Interviewer: The target is the twitching motility protein PilT from Pseudomonadota, possibly one domain of it: MRVVVDTNVLLSGLMYPTSTPGRIVAAWRNAAFELVLTRAQLTEIARVLSYPKIARVLCWDPDQSERFLKQLYLRSVMVPLPESLPAEVPADPDDSPILSSLLVARAEYLVTGDSDLLALKDRYPILAPQAFVALL

The starting nanobody, our first template, is: QLQLVESGGGLVQAGGSMRLSCAASRNIESYIMGWHRQAPGKQRELVAKILDDEAVYADSVKGRFTISRDNTKNTVYLQMNSLKVEDTAVYYCAALDVLRIEEYWGQGTQVTVSS

Backbone model:
Amino acid sequence: MRVVVDTNVLLSGLMYPTSTPGRIVAAWRNAAFELVLTRAQLTEIARVLSYPKIARVLCWDPDQSERFLKQLYLRSVMVPLPESLPAEVPADPDDSPILSSLLVARAEYLVTGDSDLLALKDRYPILAPQAFVALL
Amino acid sequence: QLQLVESGGGLVQAGGSMRLSCAASRNIESYIMGWHRQAPGKQRELVAKILDDEAVYADSVKGRFTISRDNTKNTVYLQMNSLKVEDTAVYYCAALDVLRIEEYWGQGTQVTVSS
Repeated sequence: MRVVVDTNVLLSGLMYPTSTPGRIVAAWRNAAFELVLTRAQLTEIARVLSYPKIARVLCWDPDQSERFLKQLYLRSVMVPLPESLPAEVPADPDDSPILSSLLVARAEYLVTGDSDLLALKDRYPILAPQAFVALL
Repeated sequence: QLQLVESGGGLVQAGGSMRLSCAASRNIESYIMGWHRQAPGKQRELVAKILDDEAVYADSVKGRFTISRDNTKNTVYLQMNSLKVEDTAVYYCAALDVLRIEEYWGQGTQVTVSS
């Protein structure tokens, strides 16, 4: 099962392991689904993990951050996005790339807490984190 | 810059075996190394990737292909067994520097599987 997960859900899951996002990250670590990533998501995760405040919350040194990023890349389906995105989010165009990754990767779900994306659930297989966890 | 050179490709009959090699111009220990392939008229697809001793395979090659690496020789291998006509493609070696989010690619080696 291929799943696109919003970057904020992944980051929240790392910082708060007992949360609903945390259960999604744990399911990924246990190979319950194939995580789809774009280079933009990987770049953003790398950037956020470099913040001293975030490193303190995680209790990670730089080697642990590097090891996580390597594992994330190794165990994810990397998806290149075309210049002409196949999907648009009219209410928030900045969400168009992640919605497009759902189509390009032929993923079964996009998991997000973003209301603009969730408003499109009648056209796309978009789930809130709690709804996705219920499928695991 | 990291340079990658593939070798070992060629013509092989279906059911046969072939081993590809990828020589790197420097130490590869910190990179995620991988093999991709592109058949005529298709998009490039992942075949296998490896970091340390952990490998990930495309479903189409699981149980038939094995990726391995020798860091002392700066070389990555792809052992391909039980070859099928649909494995016919140009095979590319790739390296990812995760810290810089940079990819390095070889020029490719042709593998042709005849029935």

Where is the site?

Designer: It spans the target's helical residues Arg39, Leu42, Thr43, Glu66, Leu69, Lys70, Gln71, Tyr73 and Leu74, plus loop residues Ser76 and Met78. Numbering is sequential along each chain, with no antibody scheme. Every structure and binding outcome here is computed, not measured.

Interviewer: In the binder's CDR3, Glu103 lies against target Arg39, forms a salt bridge with it and hydrogen-bonds to Tyr73. What does Glu103Lys do?

Designer: It is predicted to diminish binding sharply. The model cannot place this variant reliably, but a positive charge beside Arg39 probably turns attraction into repulsion.

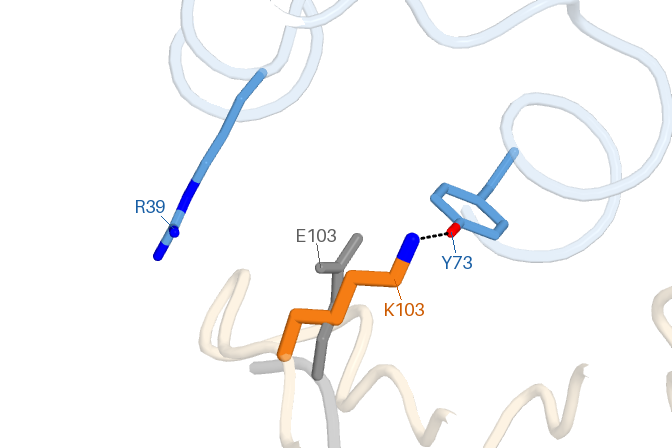
Glu103Lys near Arg39 and Tyr73, with the old side chain gray, the new one orange and target residues blue. Dashes in these pictures mark polar contacts in a single prediction; the text follows the consensus of the predictions, so the two can differ.

Interviewer: Glu54, in CDR2, hydrogen-bonds to target Gln71 and rests against Leu74. What about Glu54His?

Designer: That variant ranks lower than the template. Its placement is uncertain, though a ring may be a poor substitute for the carboxylate facing Gln71.

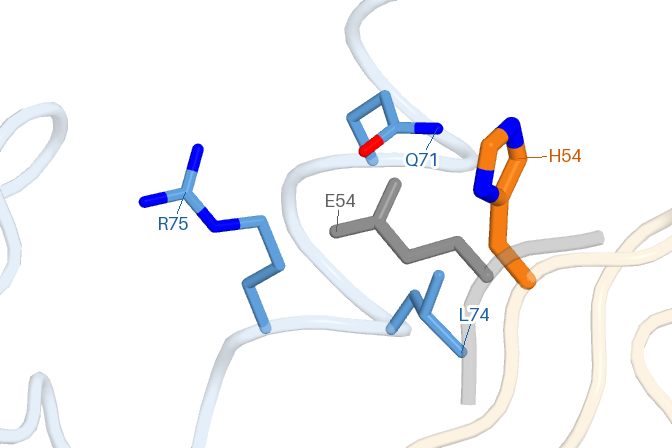
Glu54His beside target Gln71, Leu74 and Arg75.

Interviewer: Lys49, also in CDR2, touches target Leu74 and hydrogen-bonds to the backbone of Tyr73, Leu74 and Ser76. How does Lys49Tyr fare?

Designer: It is far less likely to bind, by the model. No dependable structure emerges. Lysine's ammonium group can serve several backbone carbonyls at once, which tyrosine presumably cannot imitate.

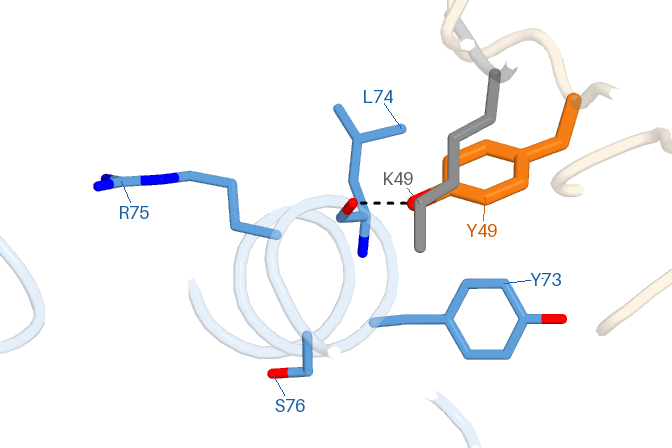
Lys49Tyr with target Tyr73, Leu74, Arg75 and Ser76.

Interviewer: And Lys49Gln, facing that same backbone?

Designer: It is predicted to bind more weakly. Glutamine lies against target Tyr73 and Leu74, but the backbone hydrogen bonds disappear, which likely explains the loss.

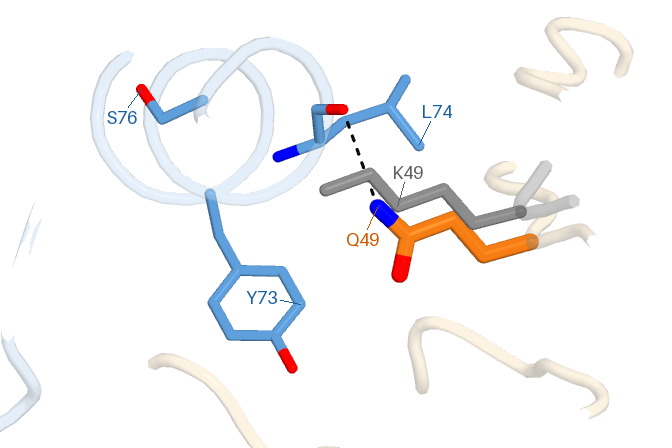
Lys49Gln with target Tyr73, Leu74 and Ser76.

Interviewer: In CDR1, Ile32 sits against target Lys70 and Tyr73. What happens with Ile32Leu?

Designer: The edit is predicted to be harmful. Leucine keeps Tyr73 but trades Lys70 for Leu74. The two side chains are equal in size, so the branching position seems to matter.

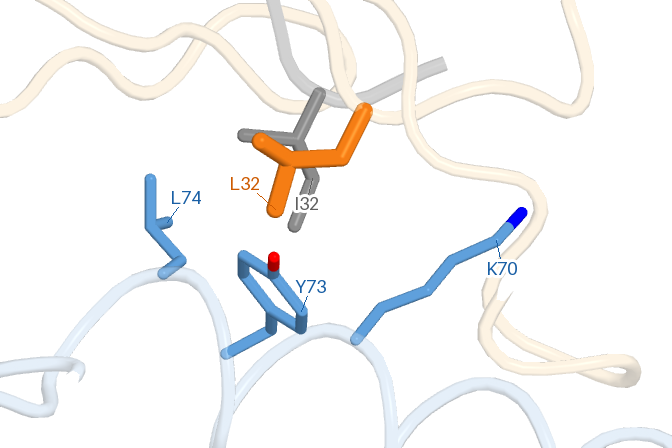
Ile32Leu among target Lys70, Tyr73 and Leu74.

Interviewer: What if Lys49Val replaces the binder's backbone-bonding lysine?

Designer: The variant ranks far lower. Its contacts can't be read with confidence, but valine is short and has no side-chain donor, so it presumably loses those bonds too.

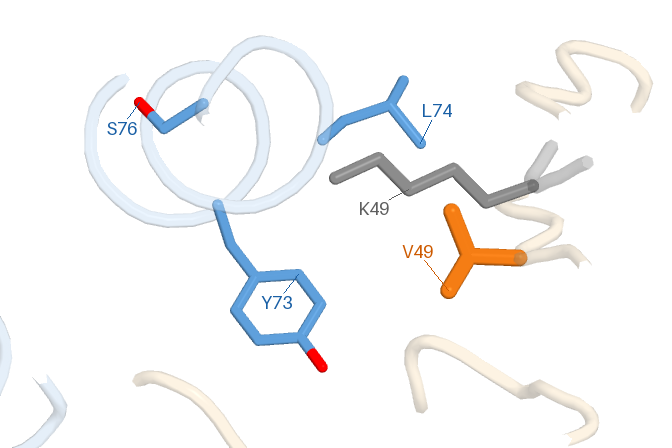
Lys49Val near target Tyr73, Leu74 and Ser76.

Interviewer: Glu54Asp shortens the acid that meets target Gln71 and Leu74. What follows?

Designer: It is predicted to be harmless, with no real gain, so the template stays. Aspartate only grazes target Gln71, Leu74 and Arg75, suggesting that the hydrogen bond itself is dispensable.

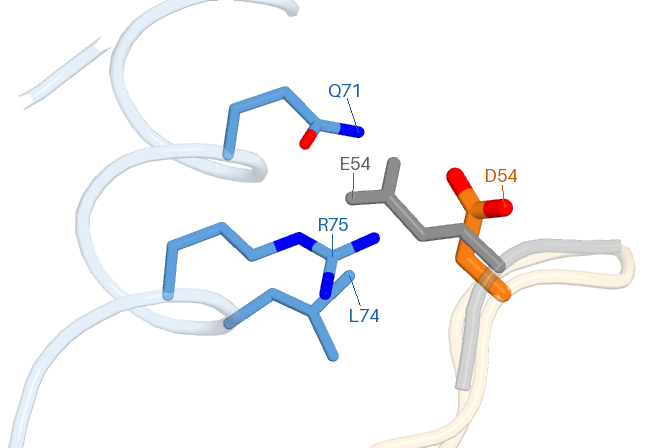
Glu54Asp beside target Gln71, Leu74 and Arg75.

Interviewer: And Glu54Trp, at that same spot?

Designer: Predicted binding is much weaker, and the model settles on no clear arrangement. With histidine also costly and aspartate tolerated, I infer a preference for modest size or negative charge, perhaps because target Arg75 is nearby.

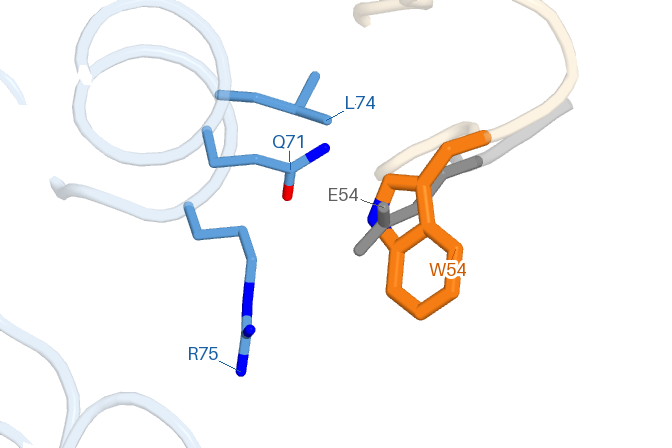
Glu54Trp beside target Gln71, Leu74 and Arg75.

Interviewer: Ile32Met puts a flexible chain where isoleucine meets target Lys70 and Tyr73. How does it rank?

Designer: Lower than the template. Like leucine, methionine touches Tyr73 and Leu74 and gives up Lys70, so hydrophobicity alone appears insufficient.

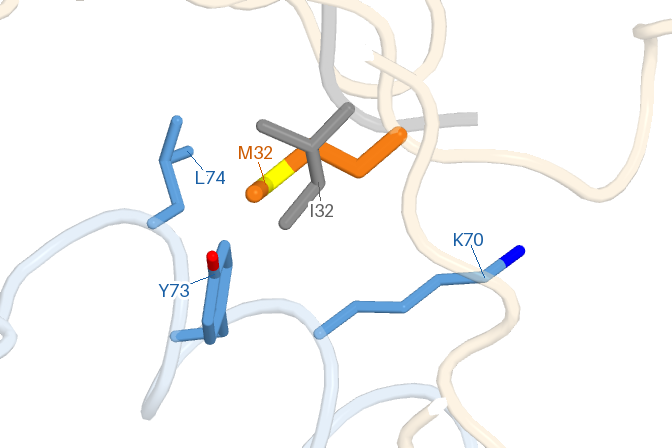
Ile32Met among target Lys70, Tyr73 and Leu74.

Interviewer: One variant combines Ser30Thr, Leu51Ile and Glu54Asp. Ser30 in CDR1 has a backbone hydrogen bond with target Lys70, Leu51 in CDR2 contacts Lys70 and Leu74, and Glu54 meets Gln71 and Leu74. What is the result?

Designer: Together they are predicted to diminish binding greatly, leaving no trustworthy structure. Glu54Asp is neutral alone, so suspicion falls on the two new beta-branched residues or on the combination, but no single edit can be blamed.

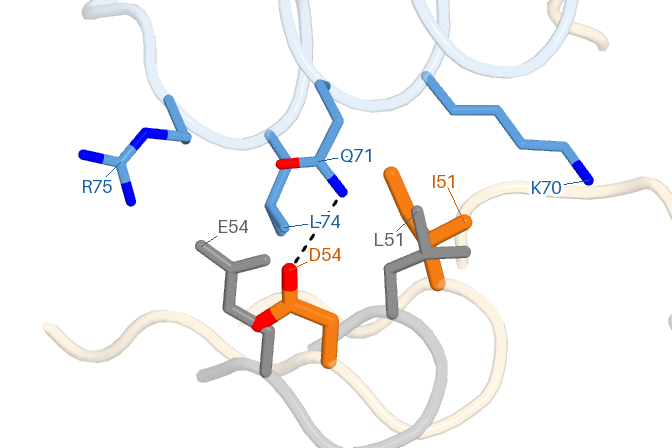
Leu51Ile and Glu54Asp with target Lys70, Gln71, Leu74 and Arg75.

Interviewer: Ile101, in CDR3, leans on target Arg39 and Leu42 and has a backbone hydrogen bond with Arg39. What about Ile101Phe?

Designer: It ranks about level and isn't kept. The ring touches target Leu42, Thr43 and Ala46, which may offset the lost Arg39 contacts.

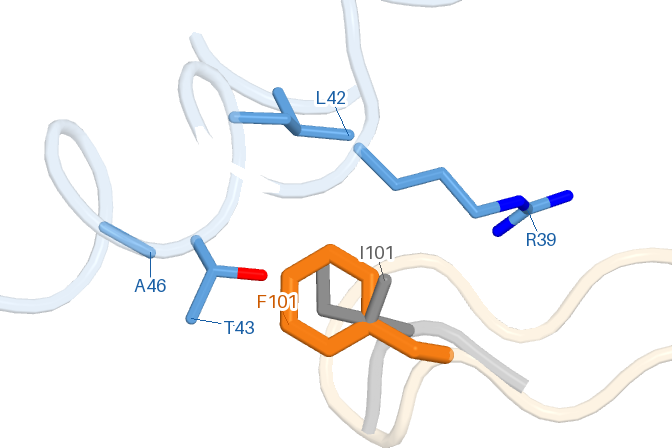
Ile101Phe with target Arg39, Leu42, Thr43 and Ala46.

Interviewer: Ile32Ser makes the side chain against target Lys70 and Tyr73 small and polar. What does that do?

Designer: It makes the nanobody less likely to bind, by the model. Serine retains only Tyr73. Losing Lys70 is the common thread with leucine and methionine, and a plausible cause.

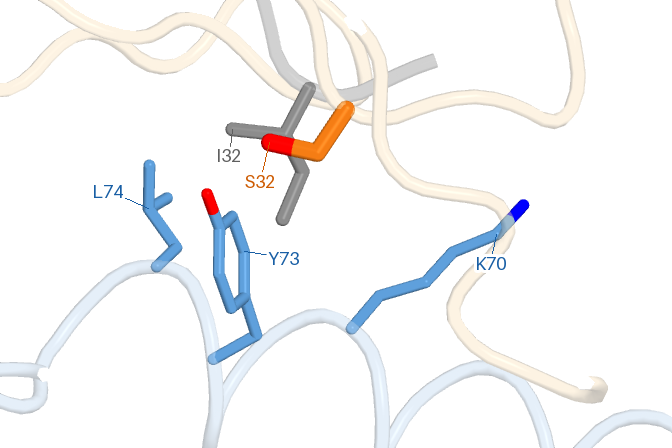
Ile32Ser near target Lys70, Tyr73 and Leu74.

Interviewer: Ile101Asp puts an acid where isoleucine meets target Arg39 and Leu42. How does it fare?

Designer: It is predicted to boost binding, and this variant becomes the template. Aspartate forms a salt bridge with Arg39, while the binder's Val98 gains contact with target Leu42 and Tyr73. Both the charge pairing and the added packing could contribute.

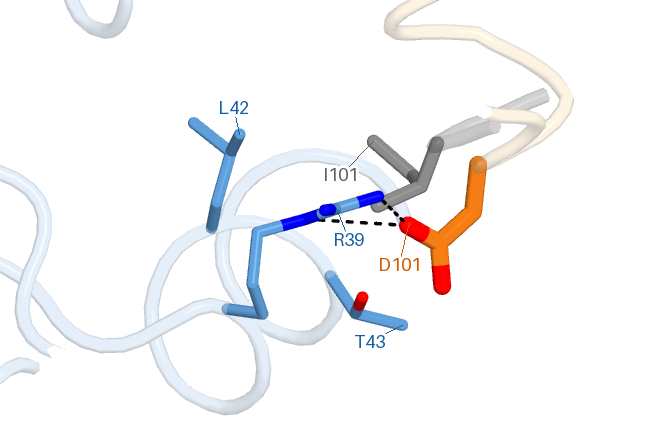
Ile101Asp with target Arg39, Leu42 and Thr43.

Interviewer: Val98, in CDR3, now nestles among target Leu42, Leu69, Lys70 and Tyr73. What about Val98Ile?

Designer: That variant is predicted to bind more weakly than the new template. Isoleucine touches the same residues, so the contacts don't explain the drop.

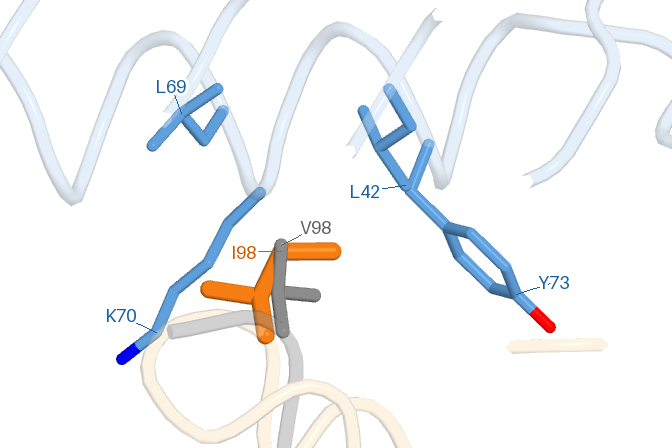
Val98Ile among target Leu42, Leu69, Lys70 and Tyr73.

Interviewer: Suppose Val98Ile, at that same patch, comes with Ile50Asn and Leu96Phe. Ile50 in CDR2 only brushes target Leu74, and Leu96 in CDR3 rests on Tyr73.

Designer: The combination ranks higher, and all three edits enter the template. Binder Phe96 spreads across target Arg39, Leu42 and Tyr73. Ile98 keeps its target partners except Tyr73, and Asn50 remains marginal. The ring's broader coverage is a plausible explanation, but neither Leu96Phe nor Ile50Asn is seen alone, and Val98Ile alone ranks lower, so the credit belongs to the set.

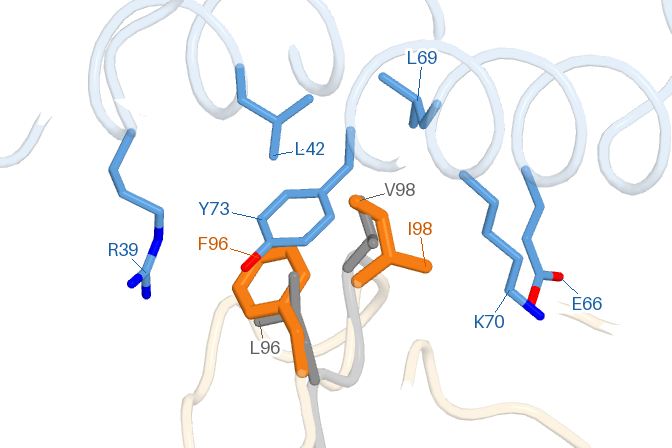
Val98Ile and Leu96Phe with target Arg39, Leu42, Glu66, Leu69, Lys70 and Tyr73.

Interviewer: The binder's Ile32 still contacts target Lys70 and Tyr73. What does Ile32Tyr do?

Designer: It is predicted to be very harmful. The variant has no reliable placement, but the ring may be too bulky for a space that seems fitted to isoleucine.

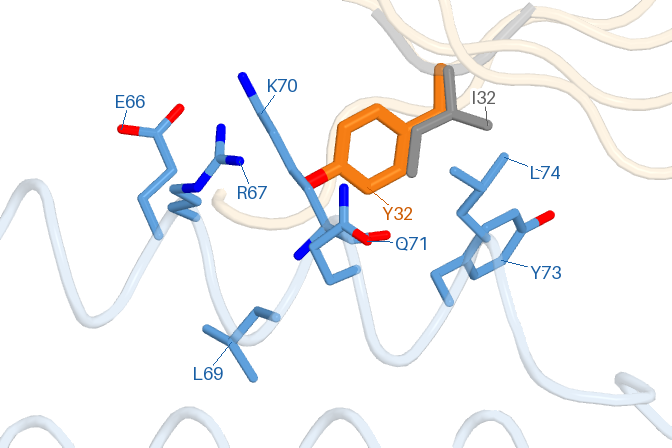
Ile32Tyr laid onto the template's pose, near target residues including Lys70, Tyr73 and Leu74.

Interviewer: In this template, Asp101 has a salt bridge and a backbone hydrogen bond with target Arg39, plus a hydrogen bond to Thr43. What happens with Asp101Ile?

Designer: The variant is predicted to bind more tightly and becomes the template. Isoleucine keeps the backbone bond and lies against Arg39 and Leu42, while binder Phe96 loses contact with Arg39. The preference at position 101 has thus reversed. Perhaps, with Phe96 and Ile98 also around target Leu42, extending a hydrophobic cluster is worth more than the salt bridge.

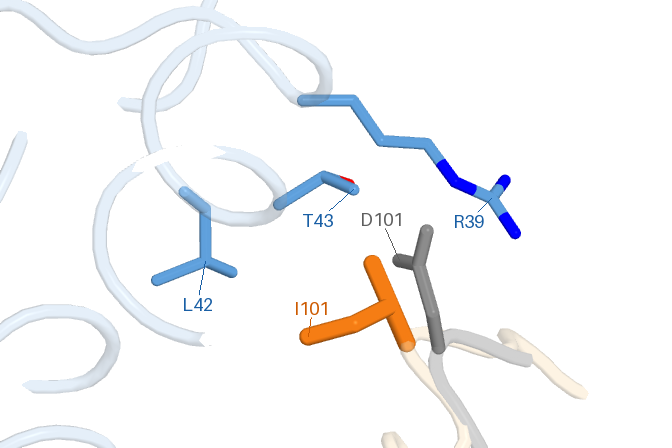
Asp101Ile with target Arg39, Leu42 and Thr43.

Interviewer: Which design ranks highest overall?

Designer: That one, which carries Ile50Asn, Leu96Phe and Val98Ile and ranks far higher than the start, with a confidently predicted interface: QLQLVESGGGLVQAGGSMRLSCAASRNIESYIMGWHRQAPGKQRELVAKNLDDEAVYADSVKGRFTISRDNTKNTVYLQMNSLKVEDTAVYYCAAFDILRIEEYWGQGTQVTVSS

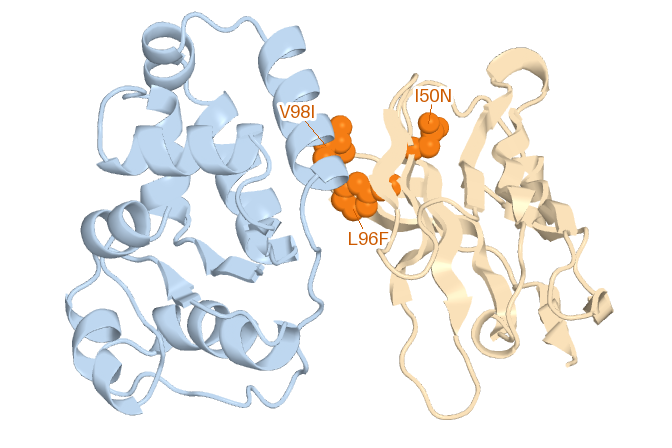
The final complex, with the target pale blue, the binder pale orange and side chains that differ from the start as orange spheres.

Interviewer: What does this target want from a binder?

Designer: The predictions favor lysine at binder position 49, bonding to the target backbone at Tyr73, Leu74 and Ser76, and isoleucine at 32, against target Lys70 and Tyr73. In CDR3 they favor hydrophobic Phe96, Ile98 and Ile101 together around target Leu42, in a design that also carries Asn50. Position 54 accepts either acid. Binder Ser30, Leu51, Val56 and Leu99 complete the interface, though their individual importance is untested.

They disfavor replacing Lys49, reshaping Ile32, putting rings at 54, and making Ser30Thr, Leu51Ile and Glu54Asp together. Lysine at 103 is strongly disfavored in the starting design, although Glu103 is not among the final contacts. At positions 98 and 101, the preferred side chain appears to depend on the rest of the binder, so those are best judged in combination.